# Side-chain choices in a minibinder for DNA polymerase III subunit chi

The target is the chi subunit of DNA polymerase III, the enzyme that replicates bacterial chromosomes, here from an unclassified gammaproteobacterium. The site runs from a helix bearing W51 and T52, through a loop containing F58 and P60, to a stretch rich in proline and aspartate.

Target sequence: MTRVDFYVLPEGAAPMRFACDMAARILADQLNVHIHADSRADAVALDGMLWTFRDISFLPHALADDRTPDPAPIIIGWLGQAPTTDAVLINLSHELPDFAGGFRRVIEPVAASPEARAESRERYRQYRELGWELSSQQMDQDQGHANL

Starting design, a helical minibinder of 93 residues: MSEEELEKTLEKAEKYAKALLKALEKGEAGEVYLKFIKEAKKLAFAYYYRKRKGKKILEERYKKILEYRKKQRELIKENPELAEKLRKEYEKQ

Modelled complex:
């Protein structure tokens, strides 16, 4: 049974920064992470951000189409199927991922813009119609801060 | 990764982290950026898997590299043109 946790971000907080911080926390709890982006270009941008601007904790991650000697506990994908695992899905896409039901937990960061909130409400309704468990919380500015 | 490989990778990563900082101070990035990222990727996986297996991770060496990374990040934040050069270099590999 899939659970979706919505994290409503304060003004100025970036969903990509939040996803990096959340991925680090989930990895510290010894769970794998799949981050879902709208496109390969967005996934590559996030991957570069993690290695260039925010990689102060040496988070092991890879793009979904990369080959690595050891499995990456954080995968950044954008298309098709993701393996169903005990991993946590972080959704940075504008759409409901077809494969989300294969995950036990889905994280939905919500940017402060009216457009992002409207998209989030629509996805909330869609998840509710699927019978999934839902929660929502408002993040204050300290909790939304990127730790880089 | 063996302990020998870890020590060699840490040595390279520190060397490239220092060289990258010097290049960024001049507004440059070039080939040293990709050399550093290559070693940093190895270190991220090594840190994760060795820590989970209770193996030696040489924490003080990682901290030294992170100090260089902090300084690099500040320079990149202050220079959007440099940040764009780094993104383009990363995307080319």
């Amino acid at each position: 049974m899939t659970r979706v946790d919505f994290y409503v971000l304060p003004e100025g907080a970036a969903p990509m920064r939040f996803a990096c911080d959340m991925a680090a926390r989930i990895l510290a709890d010894q769970l794998n992470v799949h981050i879902h982006a709208d496109s390969r270009a967005d996934a590559v941008a996030l991957d570069g951000m993690l290695w260039t601007f925010r990689d102060i904790s040496f988070l092991p991650h890879a793009l979904a189409d990369d080959r690595t000697p050891d499995p990456a506990p954080i995968i950044i994908g954008w298309l098709g199927q993701a393996p169903t695992t005990d991993a946590v899905l972080i959704n940075l896409s504008h759409e409901l991922p077809d494969f989300a039901g294969g995950f036990r937990r889905v994280i939905e960061p919500v940017a402060a813009s009216p457009e992002a909130r409207a998209e989030s409400r629509e996805r909330y309704r869609q998840y509710r119609e699927l019978g999934w468990e839902l929660s929502s919380q408002q993040m204050d500015q300290d909790q939304g801060h990127a730790n880089l | 990764m063996s302990e020998e490989e870890l020590e060699k990778t840490l040595e390279k990563a520190e060397k490239y982290a220092k060289a990258l900082l010097k290049a960024l101070e001049k507004g440059e990035a070039g080939e040293v950026y990709l050399k550093f990222i290559k070693e940093a990727k190895k270190l991220a996986f090594a840190y994760y898997y060795r820590k989970r297996k209770g193996k030696k991770i040489l924490e003080e060496r990682y901290k030294k590299i992170l100090e260089y990374r902090k300084k690099q990040r500040e320079l990149i934040k202050e220079n959007p043109e440099l940040a764009e050069k780094l993104r383009k270099e990363y995307e080319k590999q």

All structures and binding outcomes here come from computational prediction, and none is measured. Each variant is built on and compared with the parent sequence, the best design so far. Residues belong to the binder unless labeled as the target's.

## 1. A44R and F45Y

In binder helix 2, A44 rests against target W51, F58 and P60, and F45 against target P60, T68 and A72. The modeled complex suggests that A44R with F45Y greatly loosens binding. No reliable docking arrangement emerges. A long, charged arginine probably fits poorly in alanine's nonpolar niche, although the added tyrosine hydroxyl may contribute.

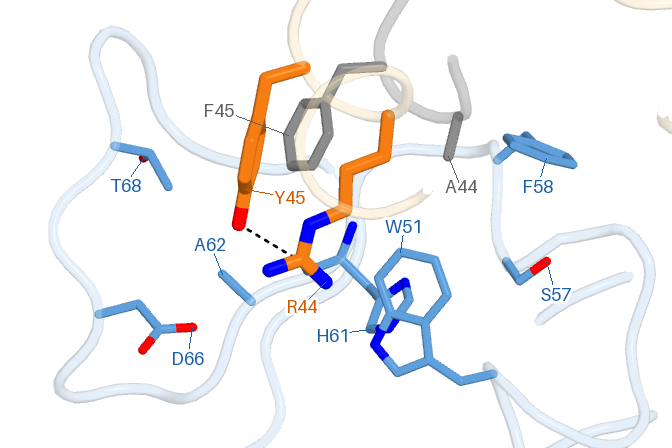
A44R and F45Y near target W51, F58 and T68, with old side chains gray, new ones orange and target residues blue. Throughout, dashed lines are the polar contacts of just the one model drawn; some don't hold up in repeat predictions, and the text doesn't count them.

## 2. R52A and E91Y

R52, in helix 2, only grazes target Q30, and E91, in helix 4, grazes target V44. The binder carrying R52A and E91Y is predicted to underperform the parent sequence. A52 makes no lasting contact, while Y91 lies against target V44 and G48, and Y90 loses its packing on target D47. The new ring may disturb its neighbor, but losing the arginine could also matter.

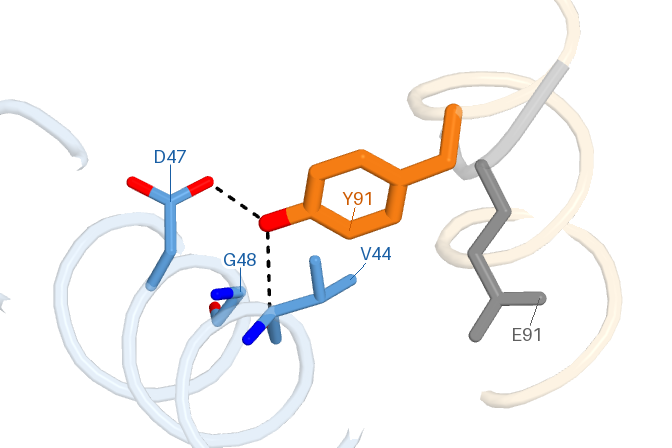
E91Y beside target V44, D47 and G48.

## 3. Y48F and R87Y

Y48, in helix 2, nestles among target L27, P60 and P73, while R87, in helix 4, touches target F53. Compared with the parent sequence, the Y48F/R87Y variant is predicted to bind worse. F48 keeps the same partners, Y87 shifts to target G48, and I65 leaves target F58. Either the missing hydroxyl or the changed packing of helix 4 could be responsible.

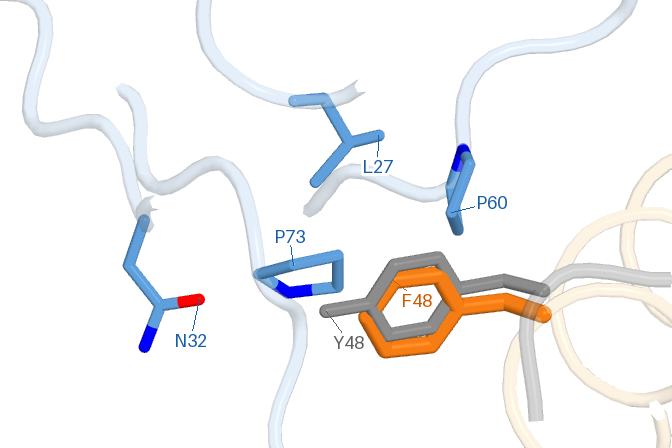
Y48F with target L27, N32, P60 and P73.

## 4. F45W

F45W enlarges the ring that meets target P60, T68 and A72. The model suggests that this substitution loosens binding. W45 reaches the same residues and gains no new partner. Because the change stands alone, we can infer that tryptophan suits this spot less well, perhaps through excess bulk.

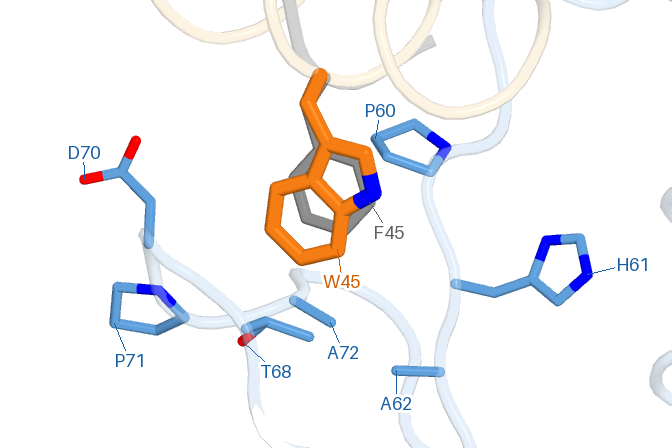
F45W among target P60, T68, D70 and A72.

## 5. Y49I and L66D

Y49, in helix 2, lies against target D70 and P71 and hydrogen-bonds to the latter's backbone. L66, in helix 3, contacts target F58. With Y49I and L66D, the binder is expected to fall short of the parent sequence. I49 only brushes target D70, and D66 only brushes target S57. Both losses make chemical sense: isoleucine has no side-chain hydrogen-bond donor, and aspartate is a poor partner for an aromatic ring.

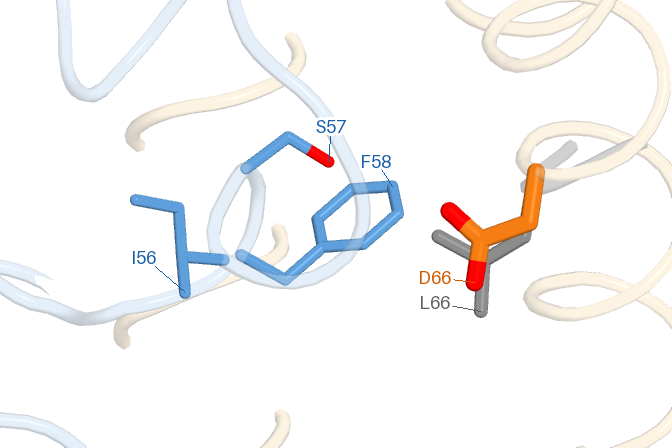
L66D near target I56, S57 and F58.

## 6. Y48L and Y62I

Y48 contacts target L27, P60 and P73, and Y62, in helix 3, contacts target F58. Predicted binding of the Y48L/Y62I variant is judged far worse than that of the parent sequence. The model cannot place the binder with confidence. Both positions remain hydrophobic, so ring size and shape may matter, though we cannot say at which position.

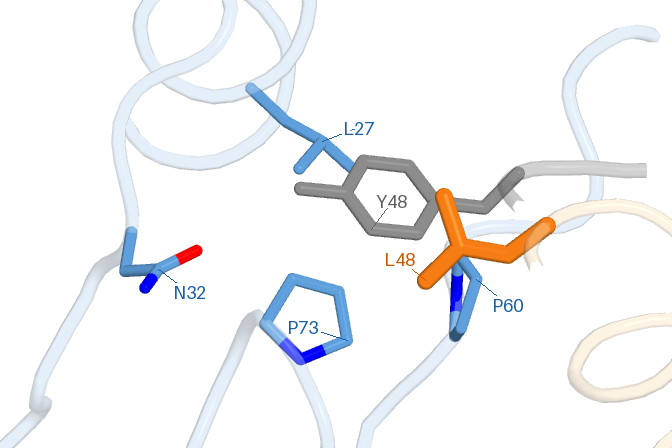
Y48L with target L27, P60 and P73.

## 7. K41E

K41E reverses the charge of a helix 2 residue that lies against target W51. The modeled complex points to weaker binding. E41 still touches that tryptophan, but I65 loses contact with target F58. The site includes acidic residues such as target D47 and D66, so repulsion is a plausible cause.

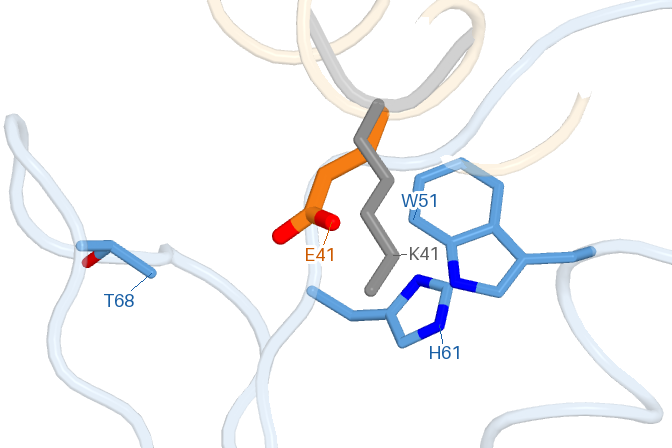
K41E near target W51, H61 and T68.

## 8. R73S

R73, in helix 3, leans on target F53. The binder carrying R73S roughly matches the parent sequence in predicted binding. S73 has no stable partner, and the hydrogen bonds from Y33 and R69 to target T52 disappear. New contacts may compensate, including F36 with target F58 and a hydrogen bond from Y90 to target W51. The parent sequence keeps its arginine.

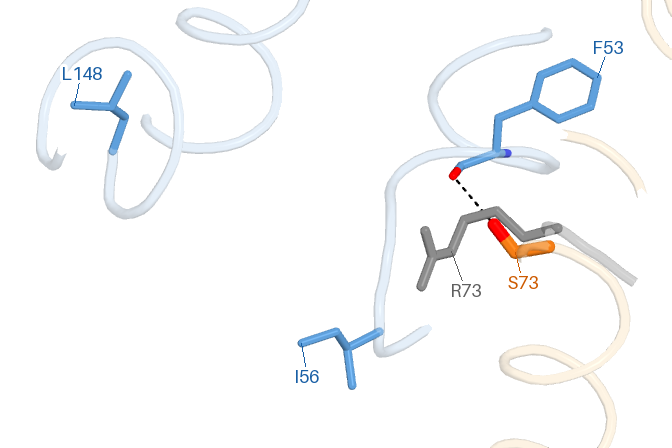
R73S near target F53 and I56.

## 9. Y33W

Y33, in helix 2, both touches and hydrogen-bonds to target T52. Set against the parent sequence, the Y33W variant is predicted to be about equivalent. W33 retains the packing without the hydrogen bond, while R73 gains a bond to the backbone of target F53 and Y90 one to target W51. The original bond seems replaceable, but the substitution is not carried forward.

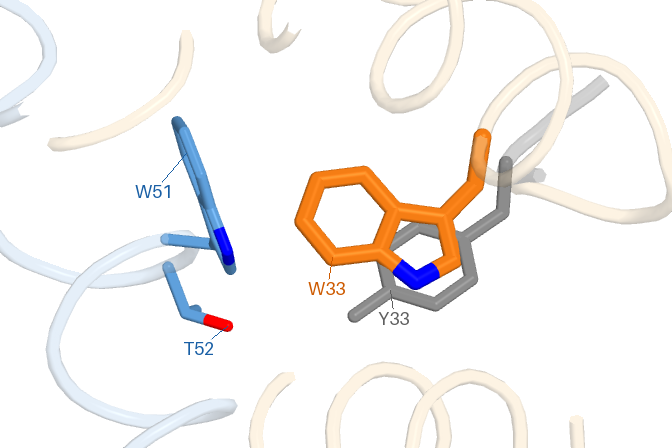
Y33W beside target W51 and T52.

## 10. A44V and R69A

A44 sits against target W51, F58 and P60, while R69, in helix 3, hydrogen-bonds to the backbone of target W51 and T52. Modeling suggests that A44V with R69A loosens binding. V44 adds target L59 to its partners, and A69 touches target F58 but cannot make arginine's bonds. I37 also loses target W51, and Y62 and I65 lose target F58. Valine may wedge the surfaces apart, or the missing bonds may let them slip.

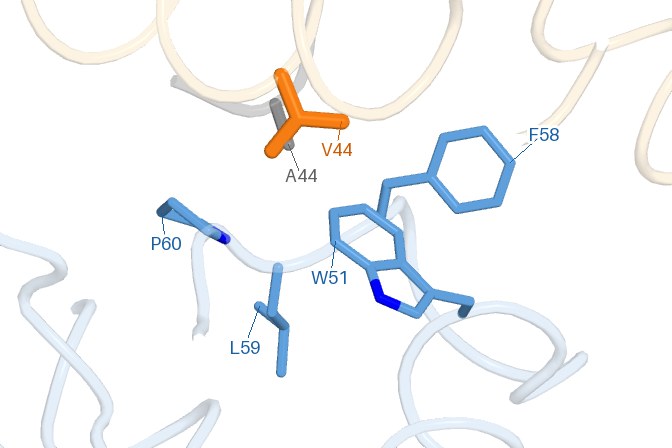
A44V against target W51, F58, L59 and P60.

## 11. L43R and R69K

L43, in helix 2, contacts target F58, and R69 bonds to the backbone of target W51 and T52. The binder with L43R and R69K is predicted to perform far below the parent sequence. No dependable complex is found. R43 brings charge to a nonpolar contact, while lysine keeps the charge at position 69 but lacks arginine's broad, planar set of hydrogen-bond donors. Either could be damaging.

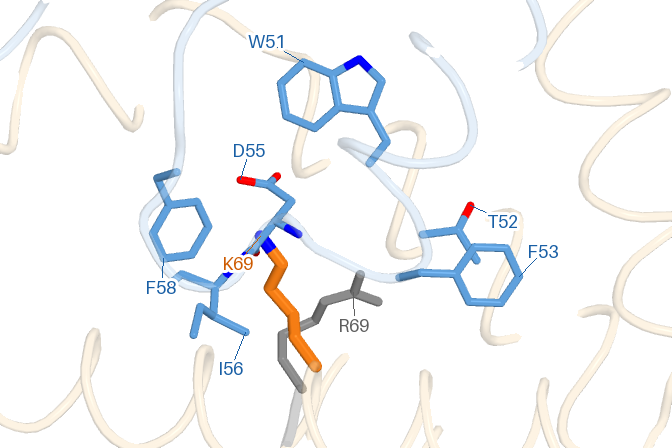
R69K, with the variant superimposed on the earlier design's pose, near target W51, T52 and F58.

## 12. Y48S and E91I

Y48 fills the space by target L27, P60 and P73, whereas E91 only skims target V44. For the Y48S/E91I variant, computed binding is far worse than for the parent sequence. Its position on the target is uncertain. Removing the ring is the likelier cause, since Y48L also appears in a variant with a large predicted loss, but neither substitution is isolated.

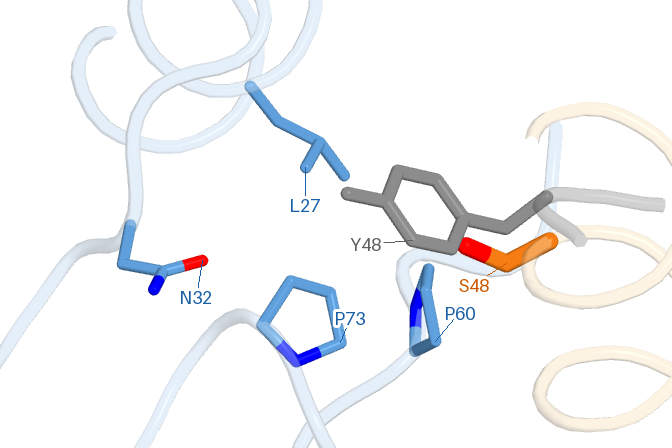
Y48S near target L27, P60 and P73.

## 13. F45I and Y49H

F45 contacts target P60, T68 and A72. One helical turn away, Y49 contacts target D70 and P71, bonding to the proline's backbone. The modeled complex suggests that F45I with Y49H tightens binding, and this variant becomes the parent sequence.

I45 keeps phenylalanine's partners and adds target D70. H49 still touches that aspartate and preserves the backbone bond. Elsewhere, M1 engages target P69 and D70 and F36 reaches target W51, although some contacts go, including the bond from Y33 to target T52. Smaller side chains may let the target loop settle closer, consistent with the F45W result, but the credit belongs to the pair.

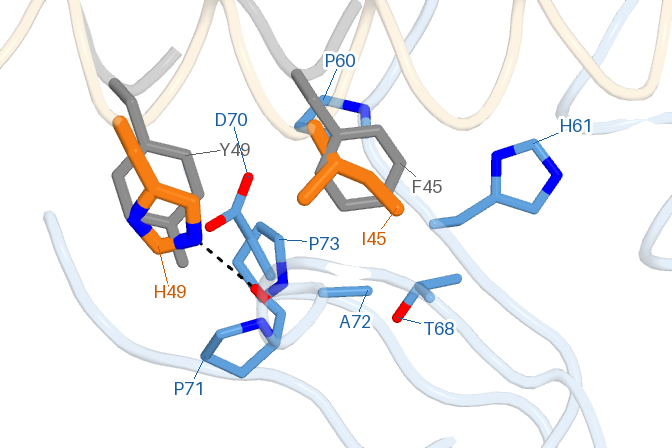
F45I and Y49H beside target P60, T68, D70, P71 and A72.

## 14. H49S and R50F

H49 touches target D70 and bonds to the backbone of target P71, while its neighbor R50 has no consistent partner. Carrying H49S and R50F, the binder is expected to underperform the new parent sequence. S49 keeps the aspartate contact but loses the bond, F50 finds no partner, and K41 loses a salt bridge to target D66. Serine is probably too short to reach the backbone, though R50F may share the responsibility.

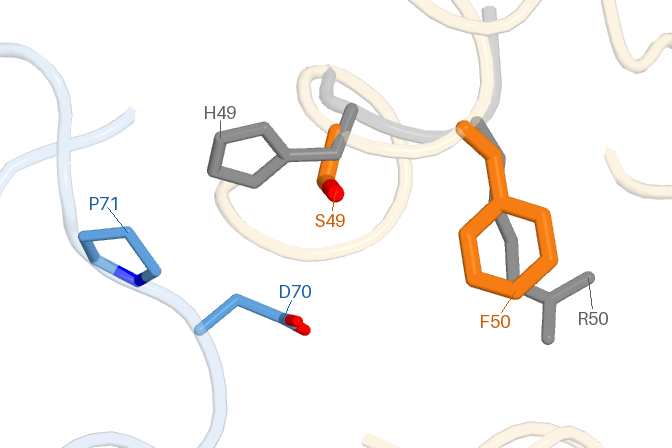
H49S and R50F near target D70 and P71.

## 15. R73L

In the current parent sequence, R73 lies against target T52 and D55, bonding to the threonine's backbone and forming a salt bridge with the aspartate. The R73L variant is judged about equivalent in predicted binding and is not kept. L73 retains only the packing on target T52, while I65 regains target F58 and R69 bonds to the backbone of target W51. As with R73S, nearby contacts appear to make up for the arginine.

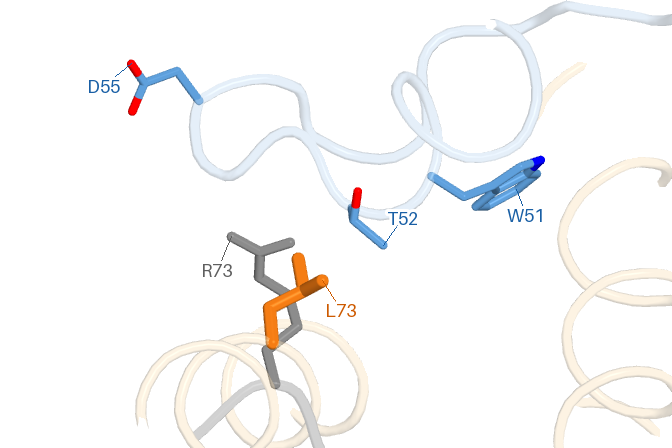
R73L near target W51, T52 and D55.

## 16. I37A

I37A shortens a helix 2 side chain that presses on target W51. The model suggests tighter binding, so this variant becomes the parent sequence. A37 still touches the tryptophan. I65 returns to target F58, and R69 trades its packing on target W51 for hydrogen bonds to the backbone of target W51 and R54, while K41 loses its salt bridge to target D66. A methyl group may leave the large ring more room and let helix 3 seat better.

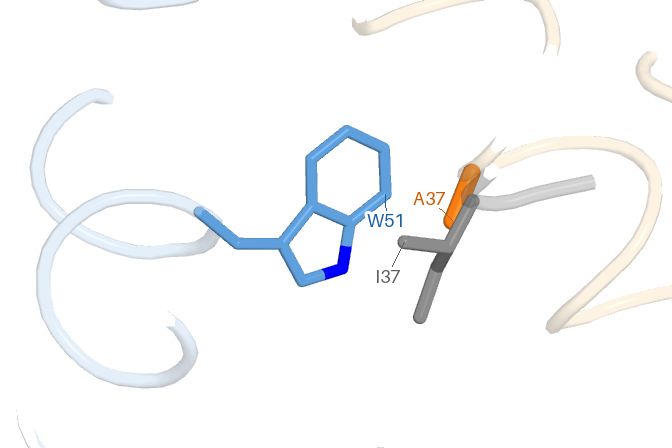
I37A beside target W51.

## 17. A40G

A40, in helix 2, contacts target W51 and F58. With A40G, the binder is predicted to roughly match the parent sequence. G40 only grazes both rings, and I65 loses target F58, but K41 recovers its salt bridge to target D66 and H49 touches target P71. These changes may balance out. The parent sequence retains alanine.

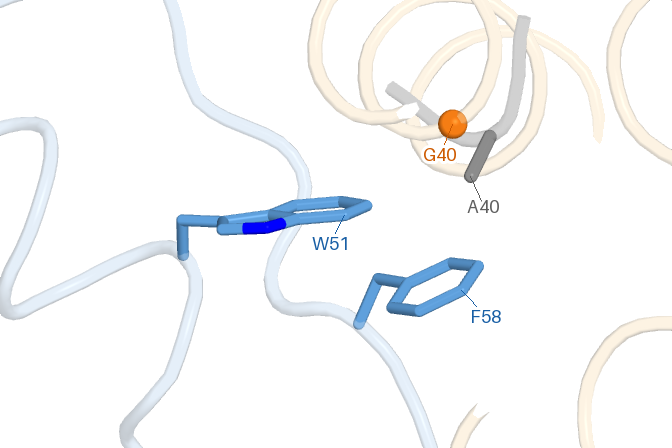
A40G near target W51 and F58.

## 18. Q93E

Q93, the binder's C-terminal residue, makes only glancing contact with target R40. Predicted binding of the Q93E variant is about the same as that of the parent sequence, which stays unchanged. E93 forms no persistent contact, probably because the chain end is mobile and peripheral.

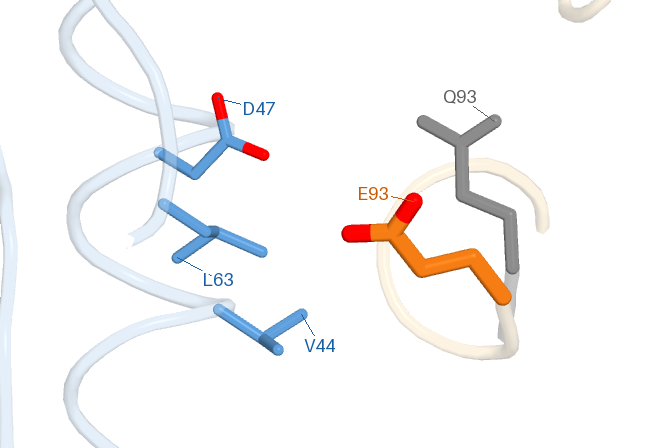
Q93E near target V44, D47 and L63.

## What the predictions favor

The best design is variant 16, which carries I37A, F45I and Y49H. It has a confidently modeled interface and is predicted to bind far better than the starting design.

Final sequence: MSEEELEKTLEKAEKYAKALLKALEKGEAGEVYLKFAKEAKKLAIAYYHRKRKGKKILEERYKKILEYRKKQRELIKENPELAEKLRKEYEKQ

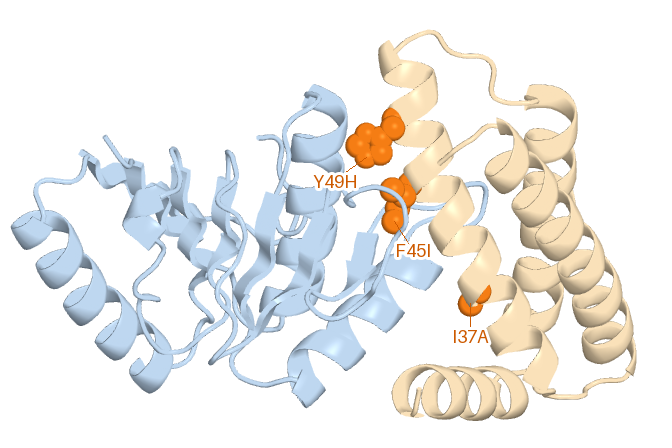
The whole final complex, with the target pale blue, the binder pale orange and side chains that differ from the start as orange spheres.

The modeled interface centers on target W51, F58 and P60. Facing them, the predictions favor small residues in helix 2: alanine at 37, alanine or glycine at 40 and, on evidence from paired substitutions, alanine at 44. F36, Y62, I65 and L66 supply hydrophobic cover for target F58, and Y90 touches target W51 while hydrogen-bonding to target D47.

Toward the target's proline-rich loop, the favored combination is isoleucine at 45 with histidine at 49, a donor able to reach the backbone of target P71. Tyrosine is the best-supported choice at 48, as is arginine at 69 for bonding to the target backbone, although both were replaced only alongside other substitutions. Position 41 prefers lysine to glutamate, whereas 33, 73 and 93 tolerate the alternatives tried.

The predictions argue against tryptophan at 45 and, less directly, against bulk at 44, loss of the ring at 48, and charged residues at 43, 44 or 66, where the binder meets target F58.